The binder, a nanobody, covers a patch of beta strands and an adjoining proline-rich loop on Shufflon protein B from Streptomyces. This surface offers exposed backbone for hydrogen bonding, along with aliphatic and aromatic side chains to rest against.

Target sequence: MRVVESSEVTIPPAAGGYPGRAVAVAECPAGETRTGGGAVVTAGNSYADRYHLTASAPISGERWWAFATNSDPSNAGTLKAYAICAKVVKNPTLTTP

Starting binder: QVQLVETGGGLVQAGGSLRLSCAASGSTSSINIMGWFRQAPGKEREFVATIWVDFGITYYADSVKGRFTISRDNGKNMVYLQMHSLKPEDTAIYYCAAKRSLSFNPGIEFDYWGQGTQVTVSS

Predicted complex (target, then binder):
């Protein structure tokens, strides 16, 4: 079992009266099944309440996706998604005691 | 390397409907966000709607919310703007835009722009 992380995605500052928005996606390697996931939003300053994770959920293709917003007018934040991946193992040919 | 072509503009009476289409061609596999902007004469270009093409996440300007719908064709590089309840203030050149990044703010420039299609709403 392993954790696969997405690239870090910038959540841009608010501008023109609109919040910044970002999507991040983590994908399990071929041959592995996504068993869970998560996400983290990192604030660009001490005003963490301006940065919101608004989605973190499974998506097809053994992936985990996340969506975040940023209302800070000057500082970007970052978003990462994580997929928890495992190889699927059939019943082993060996008997268990 | 990406070309965007808008179609479907024209003249329509207030209260009417139009559907704009945007066809993307070229190196489109890395396009993550597509959207529509508009510019009326003497005004700044303004945001209308966006879609994260692989995720179906949509976002609308307040001025069009509930009247306009952005969508895409599954498996095609086509994005549509369905416009209902059109008003004279919707008169503008409508531009399709595309962005490679997964990040979006309407105040941030898009990477590729179409030539625009005129929409004229008569009273």
């Amino acid at each position: 079992m392993r954790v696969v992380e997405s690239s870090e995605v910038t959540i841009p500052p608010a501008a023109g009266g609109y919040p910044g928005r970002a999507v991040a996606v983590a994908e399990c390697p071929a041959g592995e099944t996504r068993t869970g996931g998560g996400a983290v939003v990192t604030a660009g300053n001490s005003y963490a309440d301006r940065y919101h994770l608004t989605a973190s959920a499974p998506i097809s293709g053994e992936r985990w996706w996340a969506f975040a917003t940023n209302s800070d007018p000057s500082n970007a934040g970052t978003l990462k998604a994580y997929a928890i991946c495992a190889k699927v193992v059939k019943n082993p040919t060996l008997t268990t005691p | 390397q990406v070309q965007l072509v808008e179609t479907g503009g024209g003249l329509v009476q207030a209260g009417g409907s139009l559907r704009l289409s945007c066809a993307a061609s070229g190196s489109t596999s890395s396009i993550n966000i597509m959207g529509w902007f508009r510019q009326a004469p003497g005004k700044e270009r303004e945001f209308v709607a966006t879609i994260w093409v692989d995720f179906g996440i949509t976002y609308y300007a307040d001025s069009v919310k509930g009247r306009f719908t952005i969508s895409r064709d599954n498996g095609k590089n086509m994005v549509y703007l369905q416009m209902h309840s059109l008003k004279p203030e919707d008169t503008a050149i409508y531009y399709c835009a595309a962005k490679r990044s997964l990040s979006f703010n309407p105040g941030i420039e898009f990477d590729y722009w179409g030539q625009g299609t005129q929409v004229t709403v008569s009273s």

Residues are numbered sequentially along each chain, not by an antibody scheme. Every structure here, and every gain, loss or tie, is computed rather than measured. Each design is built on the parent sequence, meaning the best one so far, and compared with it.

Were the binder to carry F55->Y, how would it fare against the target?

Prediction: Likely on par with the parent sequence, which stays. In CDR2, F55 lies against the target's V23, V25 and I59. Tyrosine keeps only V25, but new contacts elsewhere, including binder I57 with target V23, may compensate.

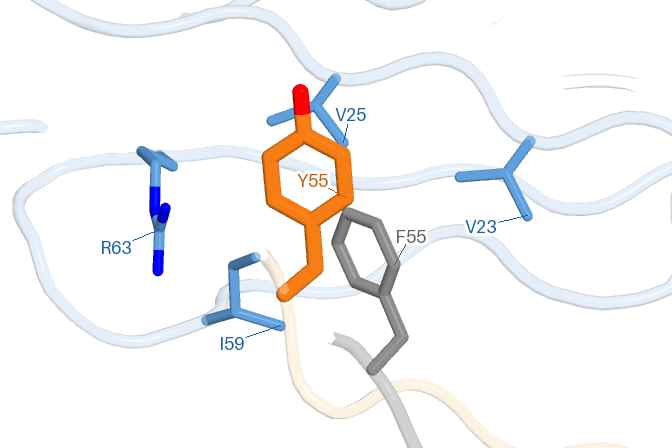
F55->Y beside target V23, V25 and I59, with the old side chain gray, the new one orange and target residues blue. These views use one predicted model apiece and draw its polar contacts as dashes; some don't hold up in repeat predictions, and the text doesn't count them.

Is binding preserved, improved, or reduced following N105->D?

Prediction: Reduced, so asparagine stays. From CDR3, N105 hydrogen-bonds to the target loop's backbone at P13 and Y18 and touches its A15 and G20. The aspartate cannot be placed reliably. It adds a charge and cannot donate side-chain hydrogen bonds, which probably suits this loop poorly.

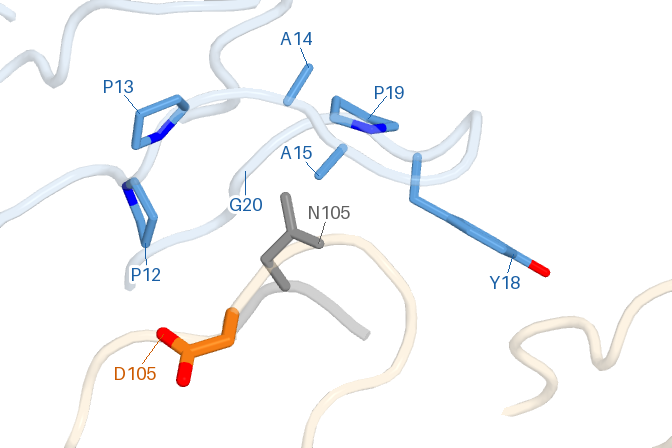
N105->D at the target loop, including P13, A15, Y18 and G20.

Would Y59->G disrupt binding to the target?

Prediction: No, it greatly enhances modelled binding, and this design becomes the parent sequence. Y59 in CDR2 leans on target Y18 and R21 and hydrogen-bonds to the latter, whereas glycine only grazes R21. Binder F55 now reaches target W65 and binder N105 reaches target P12, while binder W52 leaves target F67. Removing the bulky ring may let both binder loops settle better.

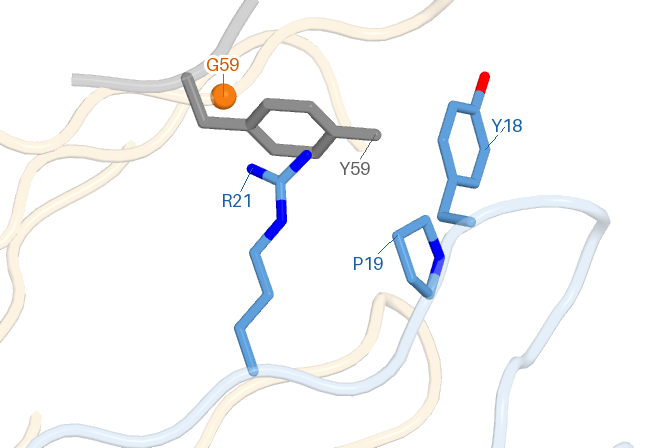
Y59->G near target Y18, P19 and R21.

How does W52->P/S103->N look for binding?

Prediction: Poor; computed binding deteriorates sharply, and the pair is dropped. W52 in CDR2 covers target R21 and V23, while S103 in CDR3 bonds to the backbone of target T10 and touches P12. Neither replacement has a dependable position. Proline removes a broad ring and asparagine lengthens a short polar contact, but their effects cannot be separated.

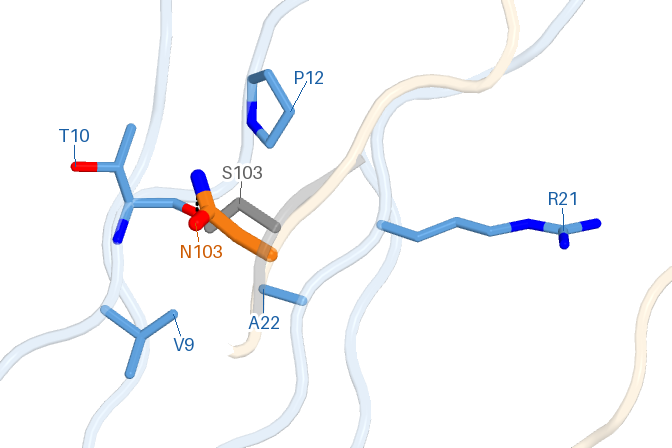
S103->N near target V9, T10 and P12.

Were the binder to carry F104->Y/N105->H, how would it fare?

Prediction: Likely far worse than the parent sequence, which stands. Binder F104 pairs backbone to backbone with target R21, and binder N105 sits against target P12 and A15 while bonding to the backbone of P13. Where the new residues lie is uncertain. Both are larger, so either might crowd the target loop.

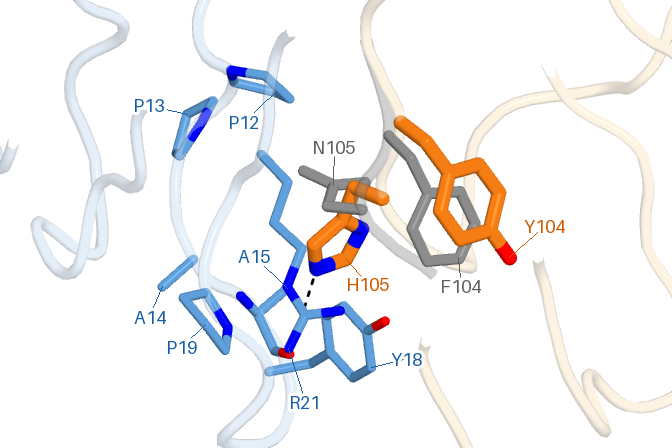
F104->Y/N105->H near target P12, P13, Y18 and R21.

Is binding preserved, improved, or reduced following W52->L?

Prediction: Greatly reduced, so tryptophan stays. Its ring spans target R21 and V23, whereas leucine finds no well-defined placement. Hydrophobicity alone seems insufficient here, and a flat aromatic face may matter.

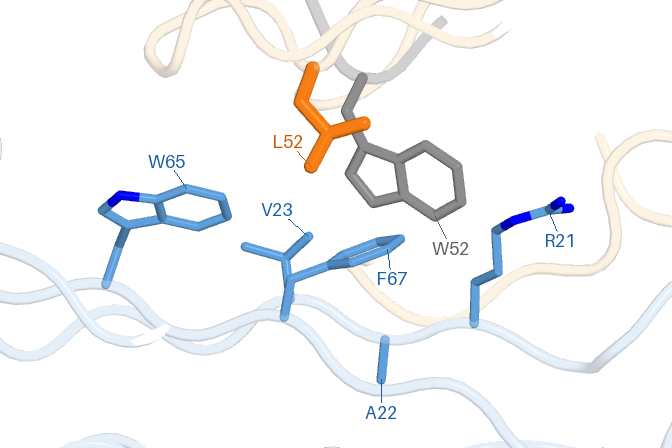
W52->L near target R21, V23 and F67.

Would W52->T disrupt binding?

Prediction: Yes, severe disruption is expected, and the mutation is set aside. Of tryptophan's partners on the target, R21 and V23, threonine only brushes V23. Binder S103, N105 and I108 all lose touch with target P12, although CDR3 gains other contacts. A small residue here apparently shifts the fit well beyond its own site.

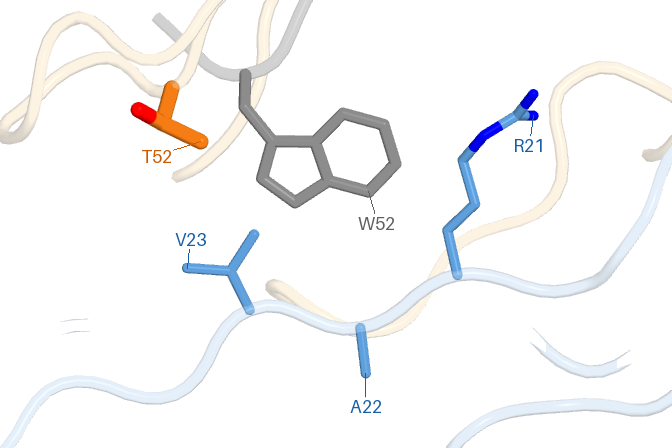
W52->T near target R21, A22 and V23.

How does W52->Y/K99->R look for binding?

Prediction: Promising; modelled binding improves, and both mutations enter the parent sequence. Tyrosine preserves the aromatic contact with target R21 and V23 and adds a hydrogen bond to the R21 backbone. Binder position 99, in CDR3, makes no lasting target contact with either side chain. The new bond is a plausible cause, though neither mutation is tested alone.

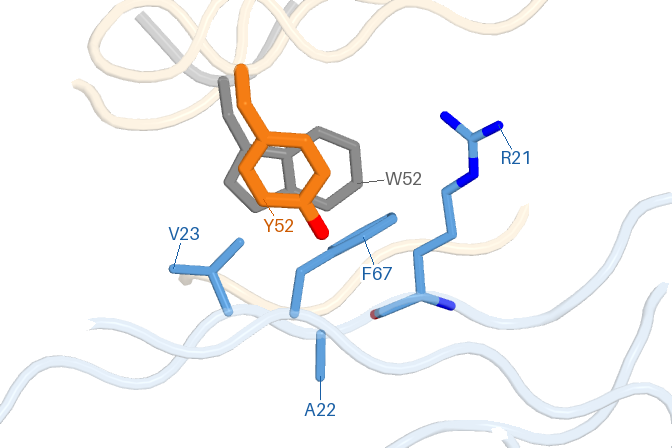
W52->Y near target R21, A22 and V23.

Were the binder to carry P106->I, how would it compare with the parent sequence?

Prediction: Likely much worse, so proline remains. P106 in CDR3 rests on target Y18, and isoleucine touches A15 and G16 as well, while binder N105 rearranges its hold on that loop. The contacts do not explain the loss; perhaps CDR3 needs proline's rigidity.

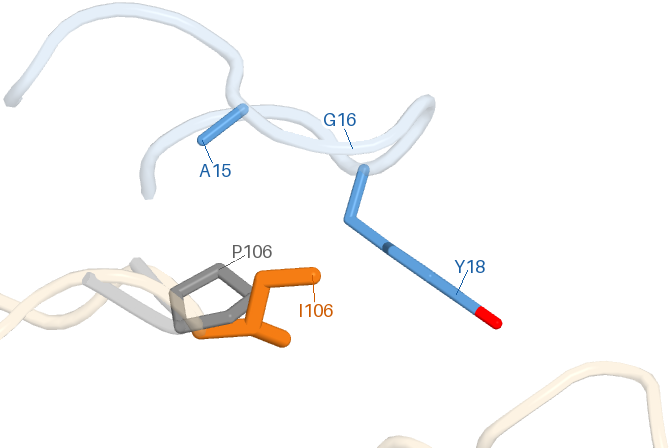
P106->I near target A15, G16 and Y18.

Is binding preserved, improved, or reduced following I108->Y?

Prediction: Preserved, and the parent sequence is unchanged. Both side chains at this CDR3 position meet target P12, suggesting room for a larger group. A new hydrogen bond between binder T50 and target Y18 brings no evident benefit.

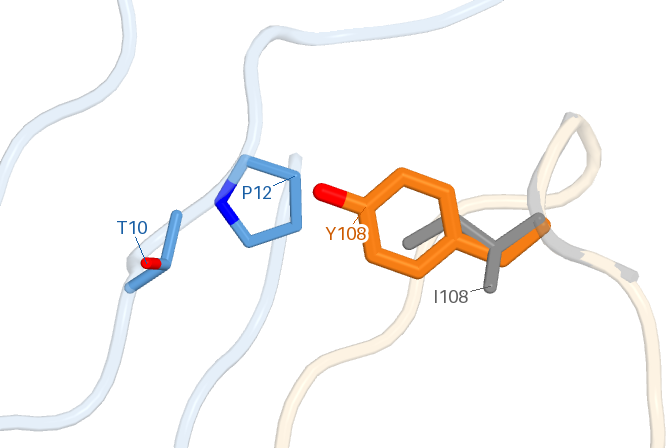
I108->Y near target T10 and P12.

Would G59->Y/N105->T disrupt binding?

Prediction: Yes, computed binding falls steeply, and neither mutation is kept. Tyrosine again presses on target Y18 and R21, which glycine hardly reaches. Threonine retains asparagine's contacts with target P12 and P13 but loses A15, and binder F104 leaves target Y18. The earlier gain with glycine makes tyrosine a suspect, though threonine may contribute.

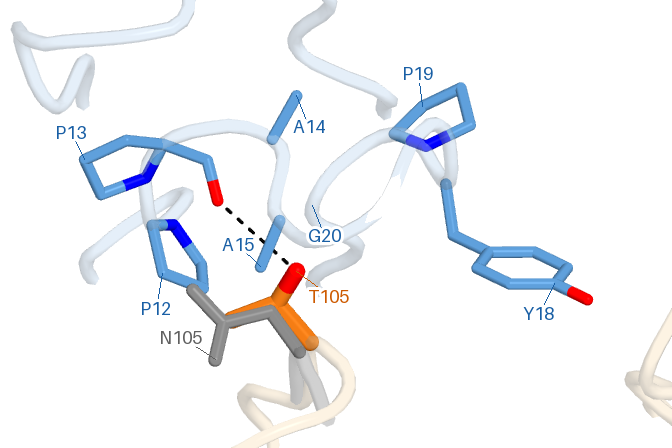
N105->T near target P12, P13 and A15.

How does Y52->W/F55->L look for binding?

Prediction: Poor; a large drop is expected, and the parent sequence stands. Tryptophan adds contact with target F67 but gives up tyrosine's bond to the R21 backbone. Leucine holds target V23, I59 and W65 but misses V25. Binder T58 also loses its backbone hydrogen bond to target R21, and a new salt bridge from binder D54 to target R63 evidently cannot offset these losses. Either mutation could be responsible.

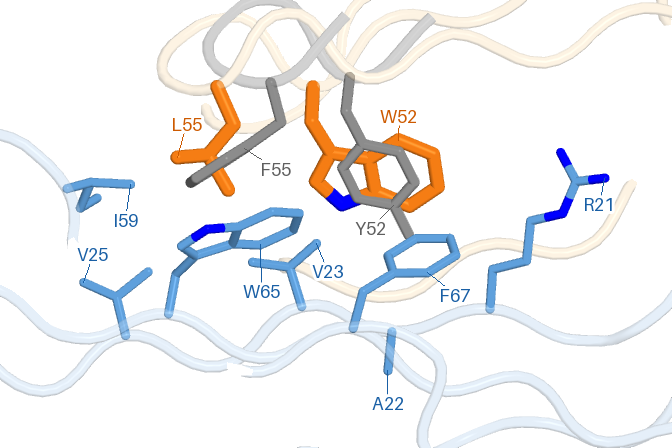
Y52->W/F55->L near target R21, V23, V25, I59, W65 and F67.

Were the binder to carry F55->M, how would it fare?

Prediction: Likely level with the parent sequence, which keeps phenylalanine. Like leucine, methionine loses target V25 and retains V23, I59 and W65, and the same salt bridge appears. This hydrophobic patch seems tolerant, which hints that losing V25 does not by itself explain the previous result.

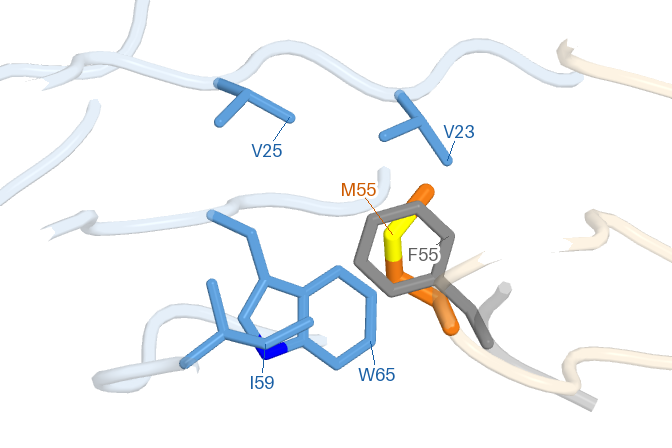
F55->M near target V23, V25, I59 and W65.

Is binding preserved, improved, or reduced following P106->F?

Prediction: Sharply reduced, so proline again stays. Its contact with target Y18 gives way to a phenylalanine of uncertain position. With aliphatic and aromatic replacements both faring badly, proline's compact shape or backbone constraint probably matters.

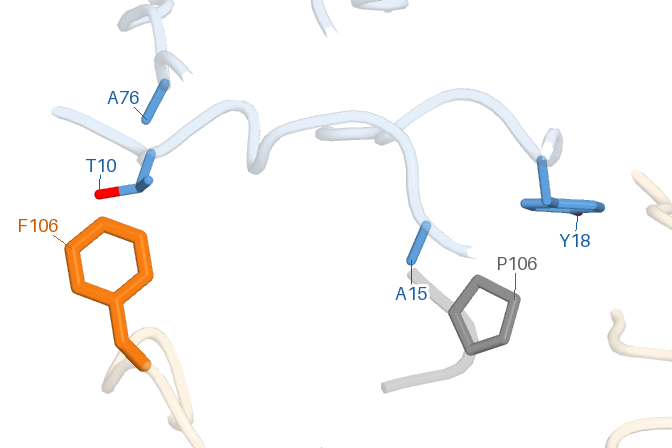
P106->F, overlaid on the parent's pose, near target A15 and Y18.

Would G59->V disrupt binding?

Prediction: Yes, modelled binding suffers heavily, and glycine is retained. Valine makes firmer contact with target R21 than glycine does, but the neighbouring binder T58 loses its backbone bond to that arginine. Together with the tyrosine result, this suggests that bulk here interferes with the fit.

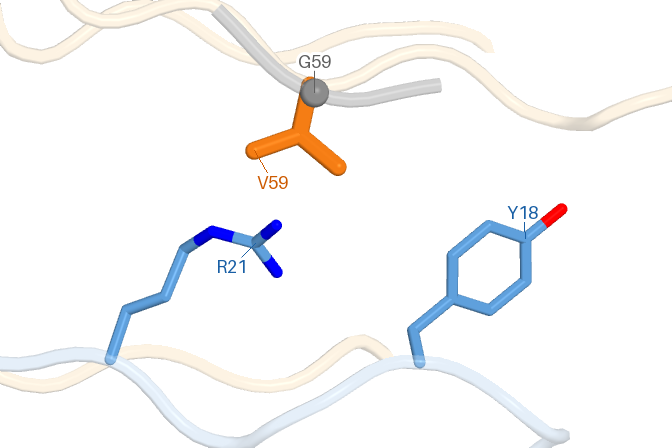
G59->V near target Y18 and R21.

How does L102->E look for binding?

Prediction: Poor; expected binding weakens greatly, and leucine stays. L102 in CDR3 both pairs with the backbone of target V23 and nestles against that residue. Glutamate has no reliable placement, and a charge is presumably costly on this nonpolar surface.

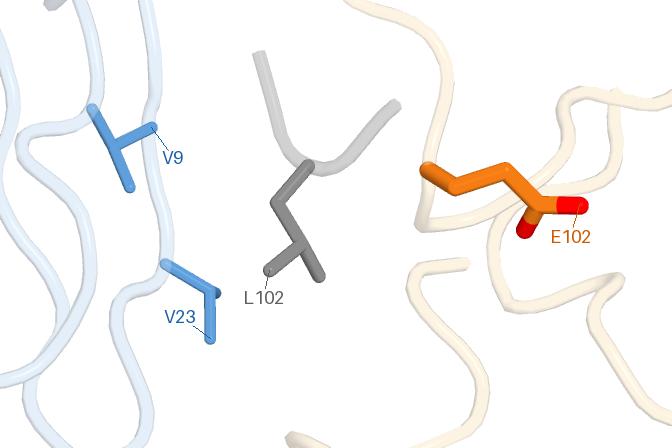
L102->E, overlaid on the parent's pose, near target V9 and V23.

Were the binder to carry S101->G, how would it fare?

Prediction: Likely better than the parent sequence, which it replaces. Neither serine nor glycine at this CDR3 position makes sustained contact with the target, but the adjacent L102 now reaches target V9. Glycine's backbone freedom may help the leucine settle.

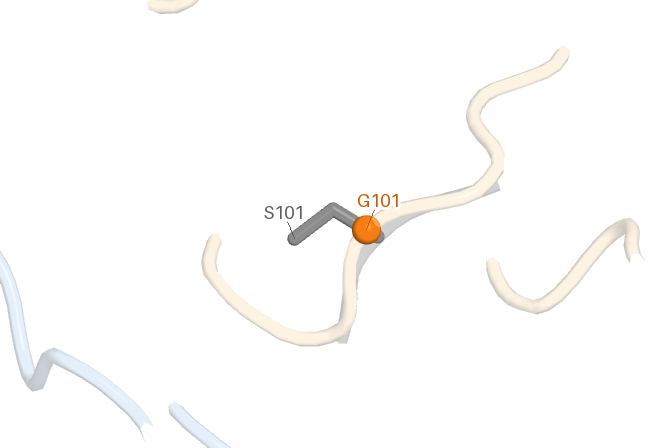
S101->G, with no target residue close enough to be drawn.

Is binding preserved, improved, or reduced following D54->K/I108->L?

Prediction: Greatly reduced, and the pair is discarded. Position 54 in CDR2 reverses charge, with no stable target contact before or after. Leucine loses isoleucine's contact with target P12, and binder Y52 loses its bond to the backbone of target R21. Both losses may matter, but neither mutation can be singled out.

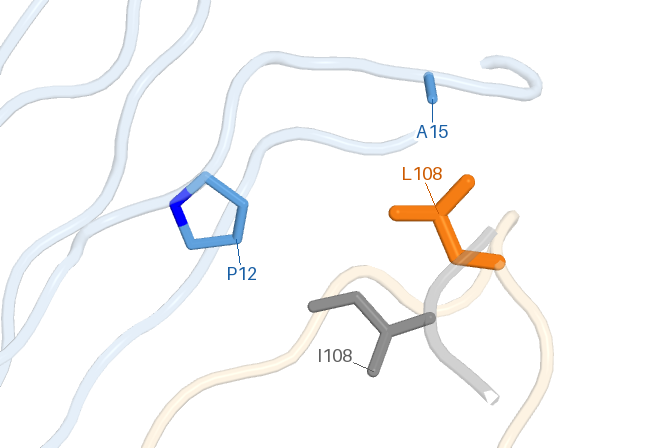
I108->L near target P12 and A15.

The best design overall carries W52->Y/Y59->G/K99->R/S101->G. It is predicted to bind far better than the starting binder, with a confidently modelled interface.

Final binder: QVQLVETGGGLVQAGGSLRLSCAASGSTSSINIMGWFRQAPGKEREFVATIYVDFGITGYADSVKGRFTISRDNGKNMVYLQMHSLKPEDTAIYYCAARRGLSFNPGIEFDYWGQGTQVTVSS

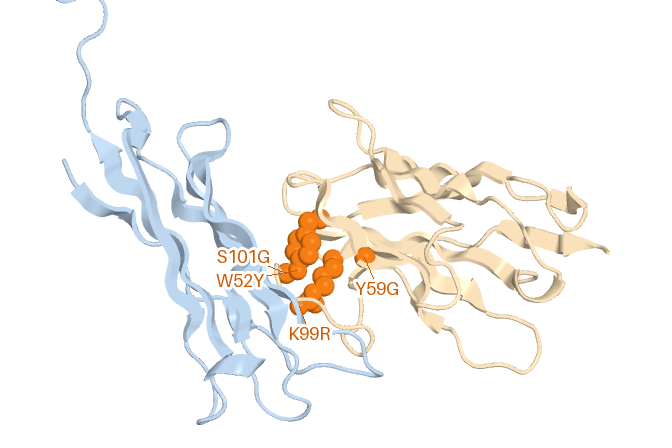
The final complex, with the target pale blue, the binder pale orange and side chains that differ from the start as orange spheres.

What, then, does this target want from a binder? The predictions favor a CDR3 whose L102 and F104 pair with the target's backbone at V23 and R21, while its small polar S103 and N105 bond to the target's backbone at T10 and P13. Binder F47, F104 and P106 gather around target Y18, and isoleucine or tyrosine at binder position 108 covers target P12. In CDR2 they favor an aromatic ring at 52, probably best a hydrogen-bonding tyrosine, and a sizeable, mostly nonpolar side chain at 55, which joins binder I57 on the patch around target W65.

Glycine is favored at binder positions 59 and 101, apparently because it helps other residues fit. The predictions argue against bulk at the binder's position 59, a nonaromatic residue at 52, a negative charge at 102 or 105, and a larger hydrophobic residue in place of proline at 106.